# Mutating a minibinder against a CENP-V/GFA domain-containing protein

The target is a bacterial CENP-V/GFA domain-containing protein.

Target sequence: MTEPNVRTGGCLCGAVRFSVPLDALHFSACHCAMCRRWGGGPMLAVDATAPVTWQGEDAIGRYRSSERAERCFCKHCGTSLFYYSIKKGQTVLNLGAFDDQDDFTMESQIFIDEKPPGYSFANETPTLTAADVYALYAADPS

Starting minibinder: GKIDYKELSEELMMLNADELLEAIEEAEEEYFEYFDDDNEEVKQQFKRMKERVKKPGVDEKELINVKFLFYLLLKRIFNR

All structures and binding effects described here are computed estimates, and none has been tested by experiment.

## 1. L69->E

What happens when a leucine in binder helix 4 becomes glutamate? Predicted affinity decreases sharply relative to the baseline, the best design so far, which here is the starting sequence. L69 nestles against target L128, D132 and L136, whereas the mutant cannot be placed reliably. Glutamate probably suffers twice, burying a charge between leucines and approaching an aspartate.

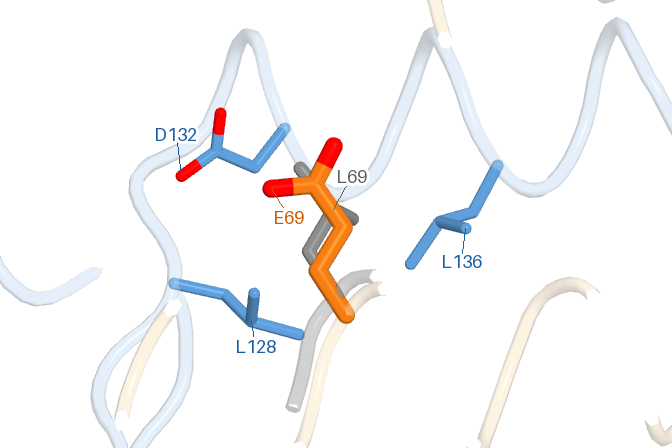
L69->E near target L128, D132 and L136, with the old side chain gray, the new one orange and target residues blue. Dashes in these pictures mark polar contacts in a single prediction; the text follows the consensus of the predictions, so the two can differ.

## 2. R80->L

Does a leucine in place of the binder's C-terminal arginine matter? Predicted affinity is essentially unchanged, so the baseline stays. Neither residue makes lasting contact with the target from this loop position.

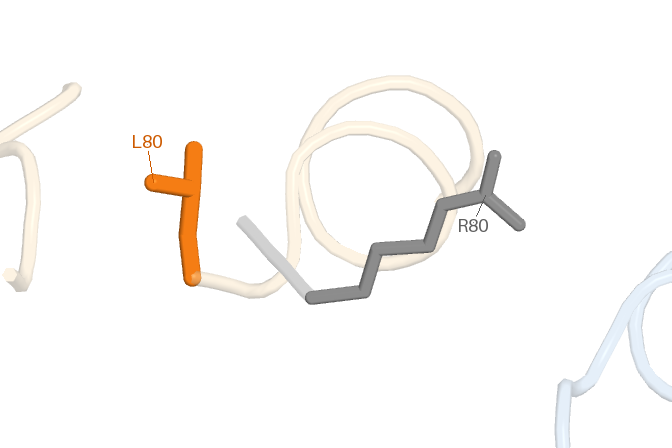
R80->L, with the old binder overlaid on the new pose and no target residue near enough to draw.

## 3. N65->Y

How does tyrosine fare in place of this helix 4 asparagine? It brings a large decrease in predicted affinity. N65 rests against target T127 and hydrogen-bonds to both its backbone and side chain. The mutant has no dependable binding pose, suggesting that a bulky ring cannot reproduce this close polar fit.

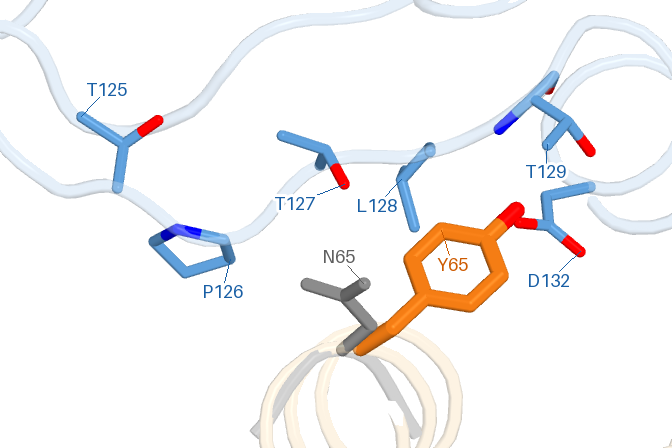
N65->Y overlaid on the earlier pose, with target T125, P126, T127, L128, T129 and D132.

## 4. L73->V

What if L73, in binder helix 4, shrinks to valine? Predicted affinity holds steady, and leucine stays. L73 lies against target L136, which the shorter valine only grazes, so close packing here seems dispensable.

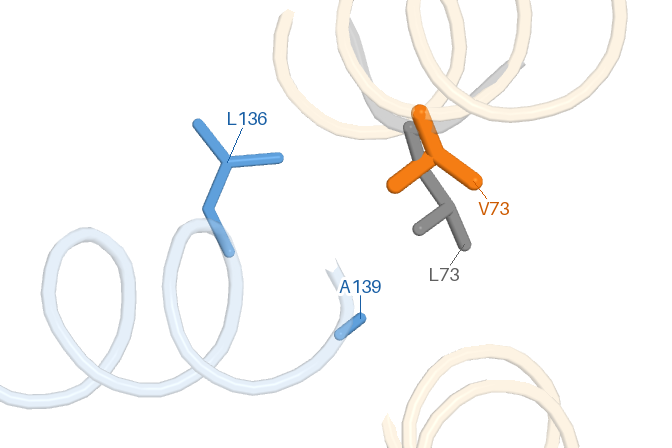
L73->V beside target L136 and A139.

## 5. V42->K

What does replacing a helix 3 valine with lysine do? It leaves predicted affinity about level and is not kept. Both side chains touch target A139. Lysine's hydrocarbon stem may stand in for valine while its charge reaches water.

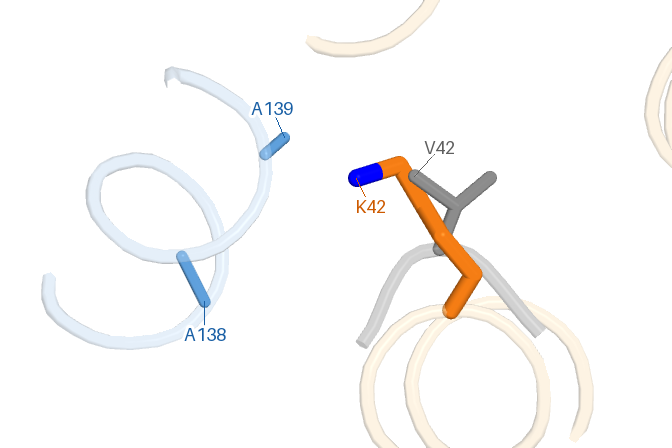
V42->K with target A138 and A139.

## 6. I64->V

Does trimming a helix 4 isoleucine to valine make a difference? Predicted affinity hardly moves, and I64 remains. Valine, also branched and nonpolar, preserves the contact with target P126, so the extra carbon appears to add little.

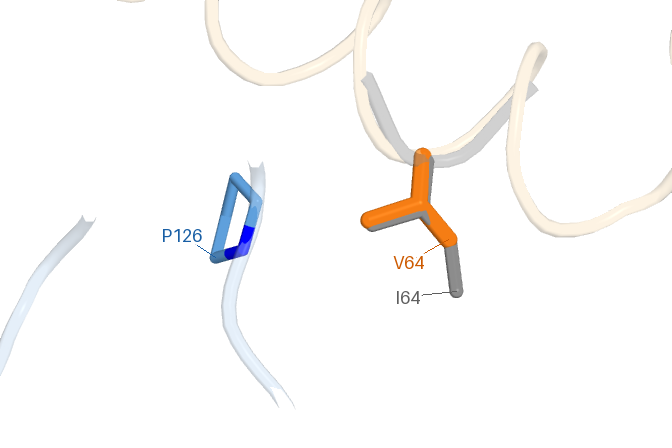
I64->V next to target P126.

## 7. R52->Y

What follows when this helix 3 arginine becomes tyrosine? Predicted affinity decreases steeply. R52 forms a salt bridge with target D132, and the mutant's position on the target is uncertain. Neutral tyrosine cannot supply that charge pairing, a likely reason for the loss.

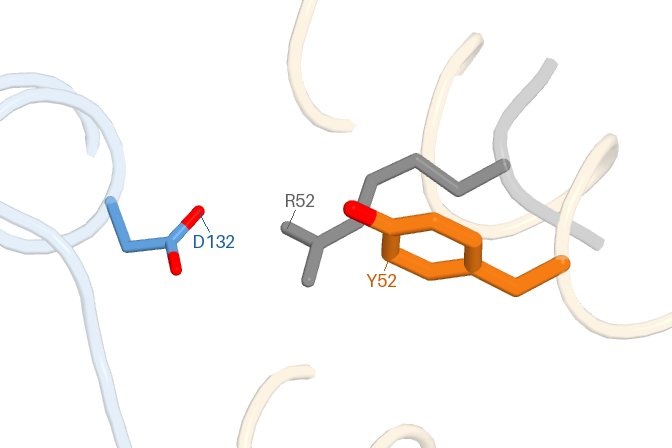
R52->Y with target D132.

## 8. N65->T

How does a small polar residue, threonine, do at binder position 65? Predicted affinity decreases, though less than with tyrosine, and again no convincing pose emerges. Threonine can form hydrogen bonds, but probably lacks the reach and geometry with which asparagine's amide engages target T127.

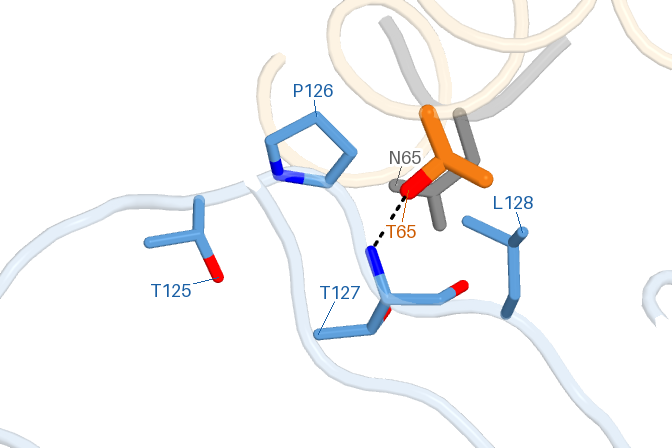
N65->T alongside target T125, P126, T127 and L128.

## 9. R48->A

What if another helix 3 arginine, R48, is cut back to alanine? There is no real change in predicted affinity, and the baseline stands. The salt bridge from R48 to target D132 disappears with nothing in its place. Although R48 and R52 share a partner, they seem to matter unequally.

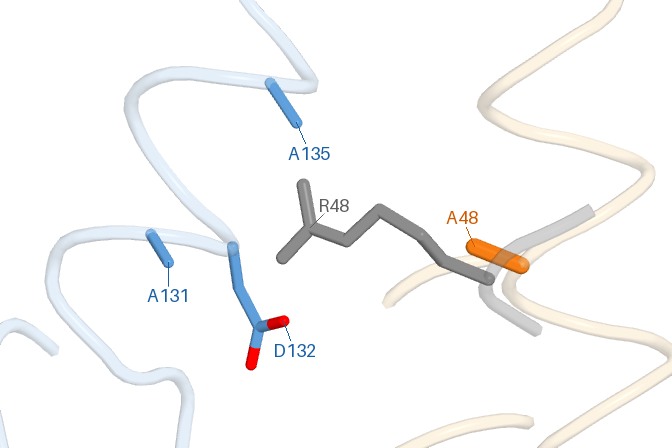
R48->A near target A131, D132 and A135.

## 10. R48->K

And if lysine keeps the positive charge at binder position 48? Predicted affinity again stays level, so arginine remains. Lysine holds no steady contact with target D132 or its neighbors, further evidence that this bridge is optional.

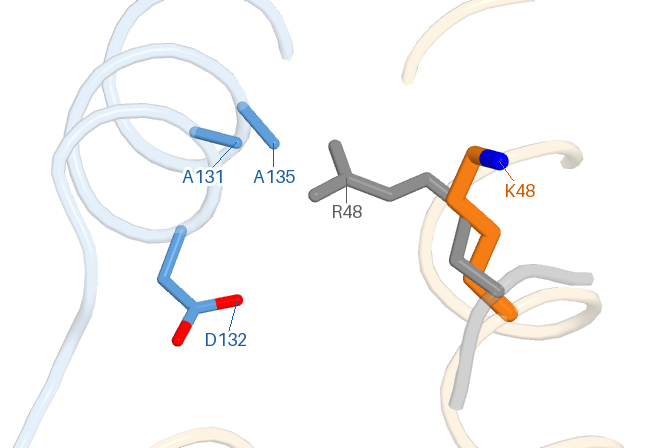
R48->K with target A131, D132 and A135.

## 11. R76->Y

What does tyrosine do in place of the arginine late in helix 4? Predicted affinity is about the same, and the mutation is set aside. R76 touches target L136 and pairs with D140, but also lies near the target's positive K88. Tyrosine keeps only the L136 contact, so losing an attraction and a repulsion together may roughly cancel.

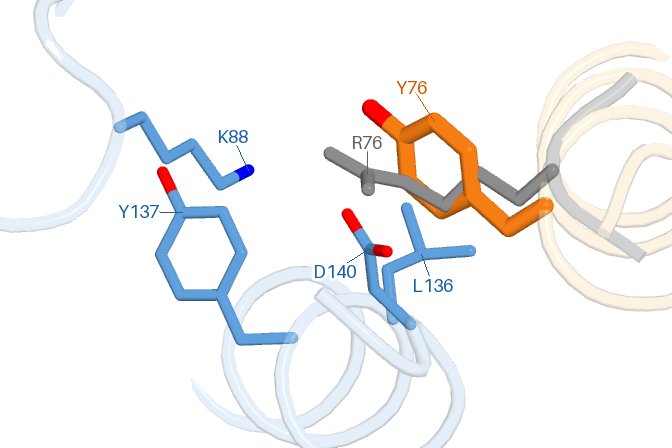
R76->Y among target K88, L136, Y137 and D140.

## 12. L69->R

How does positively charged arginine fare at binder position 69? A large decrease in predicted affinity follows. Leucine's fit against target L128, D132 and L136 gives way to an unreliable pose, even though arginine could in principle pair with D132. Since both charges do badly, this site probably needs a nonpolar side chain.

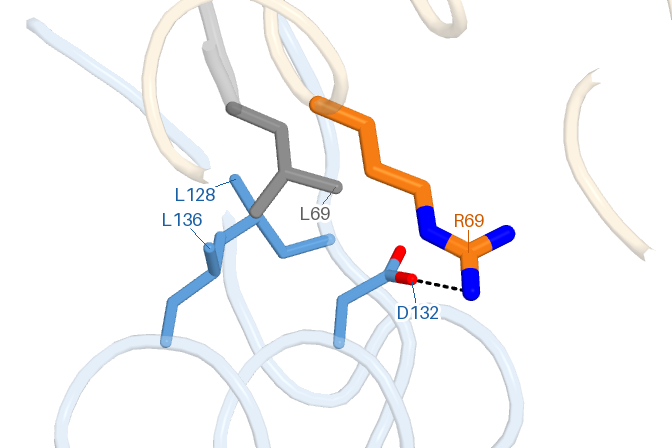
L69->R with target L128, D132 and L136.

## 13. Q45->S

What happens when a helix 3 glutamine is shortened to serine? Predicted affinity increases, and this mutant becomes the baseline. Q45 leans on target A135, while serine scarcely reaches it, so the contacts do not explain the gain. One possibility is that a small residue spares the cost of confining a long polar side chain.

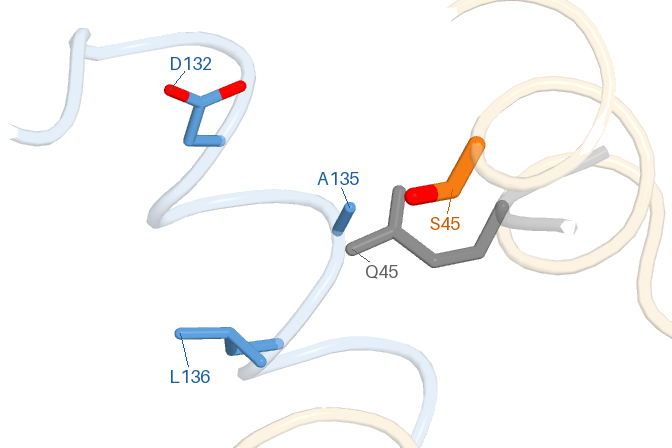
Q45->S near target D132, A135 and L136.

## 14. F68->N

With S45 in place, what if a helix 4 phenylalanine becomes asparagine? The result is a decrease in predicted affinity. The ring spans target E107, S108, P126 and L128, but asparagine meets only P126, and binder I64 loses its own contact with that proline. The smaller nonpolar contact area is a plausible cause.

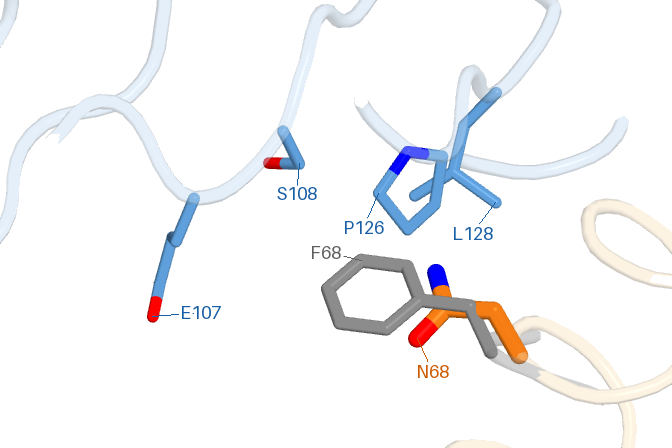
F68->N beside target E107, S108, P126 and L128.

## 15. L73->F

Does enlarging binder L73 to phenylalanine change anything? Predicted affinity is little altered, and leucine stays. The ring keeps the contact with target L136 and adds A139. As valine also makes little difference, this position seems to accept nonpolar residues of various sizes.

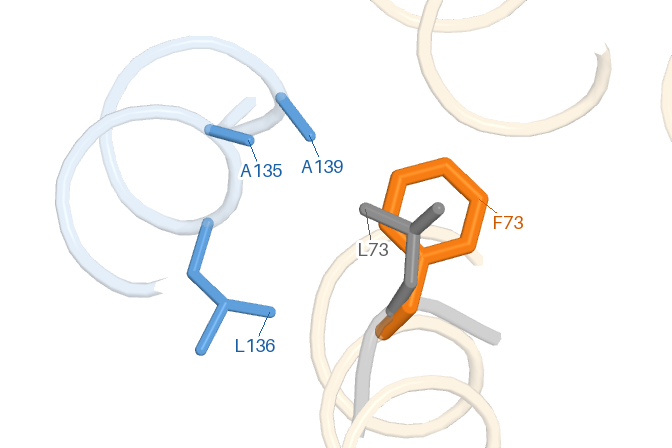
L73->F with target A135, L136 and A139.

## 16. F68->L

How does leucine compare with phenylalanine at binder position 68? The two give similar predicted affinity, so F68 is retained. Leucine covers target P126 and L128 but gives up E107 and S108, and binder L69 loses touch with L128. The contrast with asparagine suggests that nonpolar cover over P126 and L128 matters more than an aromatic ring.

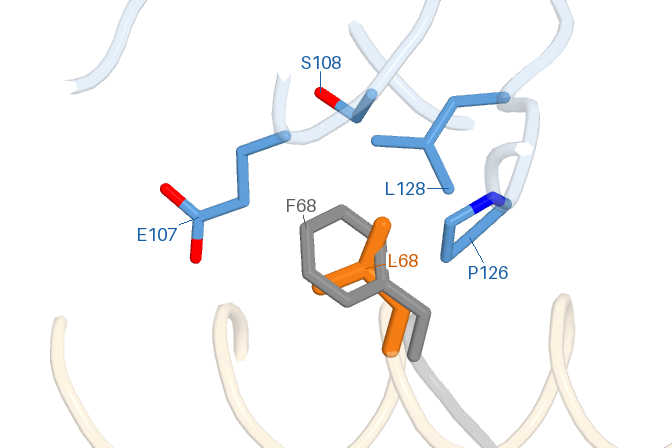
F68->L near target E107, S108, P126 and L128.

## 17. S9->K

What comes of swapping a helix 1 serine for lysine? Predicted affinity increases, and K9 joins S45 in the baseline. Serine has no persistent contact with the target, whereas the longer, positive lysine forms a salt bridge with E107 in a target loop. That added pairing probably accounts for the gain.

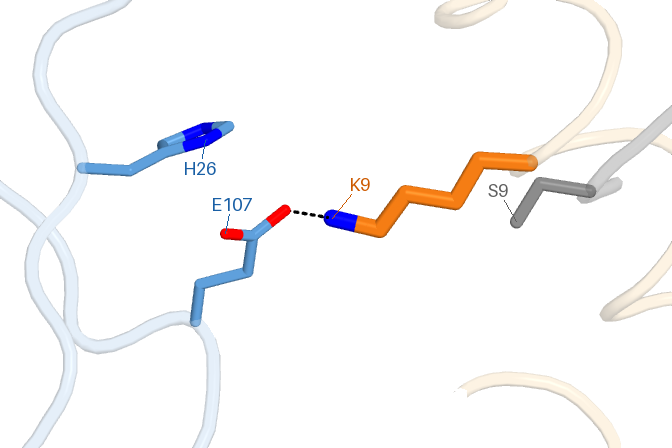
S9->K with target H26 and E107.

## 18. R76->I

What if binder R76 becomes isoleucine? An increase in predicted affinity makes this mutant the baseline. In the design carrying K9 and S45, R76 touches only target L136 and no longer shows its earlier salt bridge. Isoleucine sits against both L136 and D140. A compact nonpolar residue may fit here better than arginine or tyrosine, although tyrosine was compared with a different baseline.

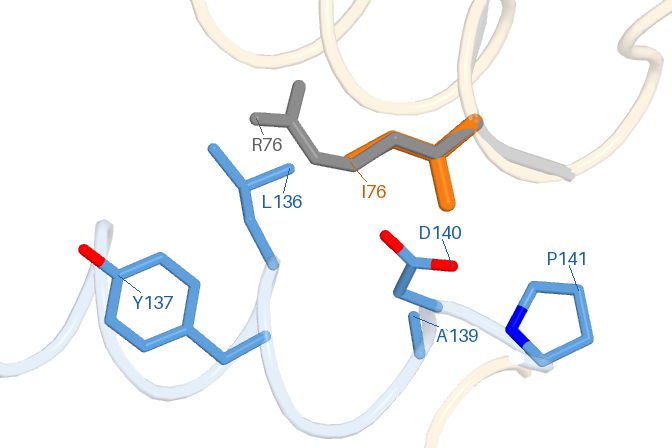
R76->I among target L136, Y137, A139, D140 and P141.

## What this target wants from a binder

The best design overall is S9->K + Q45->S + R76->I, with a large increase in predicted affinity over the start and a confidently modeled interface.

Its sequence: GKIDYKELKEELMMLNADELLEAIEEAEEEYFEYFDDDNEEVKQSFKRMKERVKKPGVDEKELINVKFLFYLLLKIIFNR

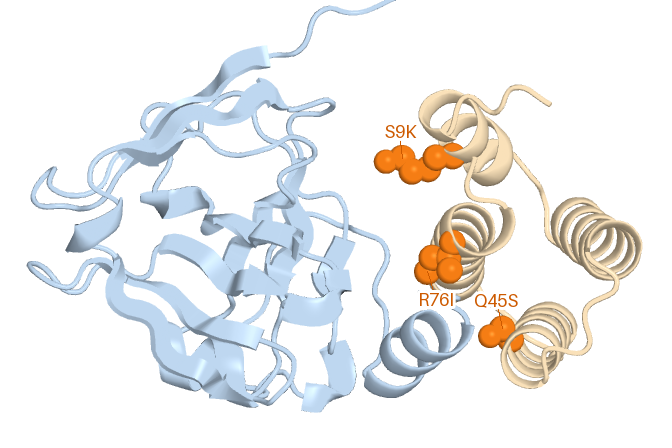
The whole final complex, with the target pale blue, the binder pale orange and the side chains of S9->K + Q45->S + R76->I as orange spheres.

The predictions favor a nonpolar face on binder helix 4: leucine at 69 against target L128 and L136, phenylalanine or leucine at 68 over P126 and L128, and isoleucine at 76 against L136 and D140. Binder L72 and E41 also touch the target, at L136 and A138 respectively, but no mutant tests them.

Around that face, they favor specific polar partners: binder N65 for target T127, binder R52 for target D132, and binder K9 for target E107. Small serine is preferred to glutamine at binder position 45, while positions 42, 48, 64, 73 and 80 tolerate the replacements tried.

The changes to avoid in the binder, according to the predictions, are a charge of either sign at 69, tyrosine or threonine at 65, tyrosine in place of R52, and a small polar residue such as asparagine at 68.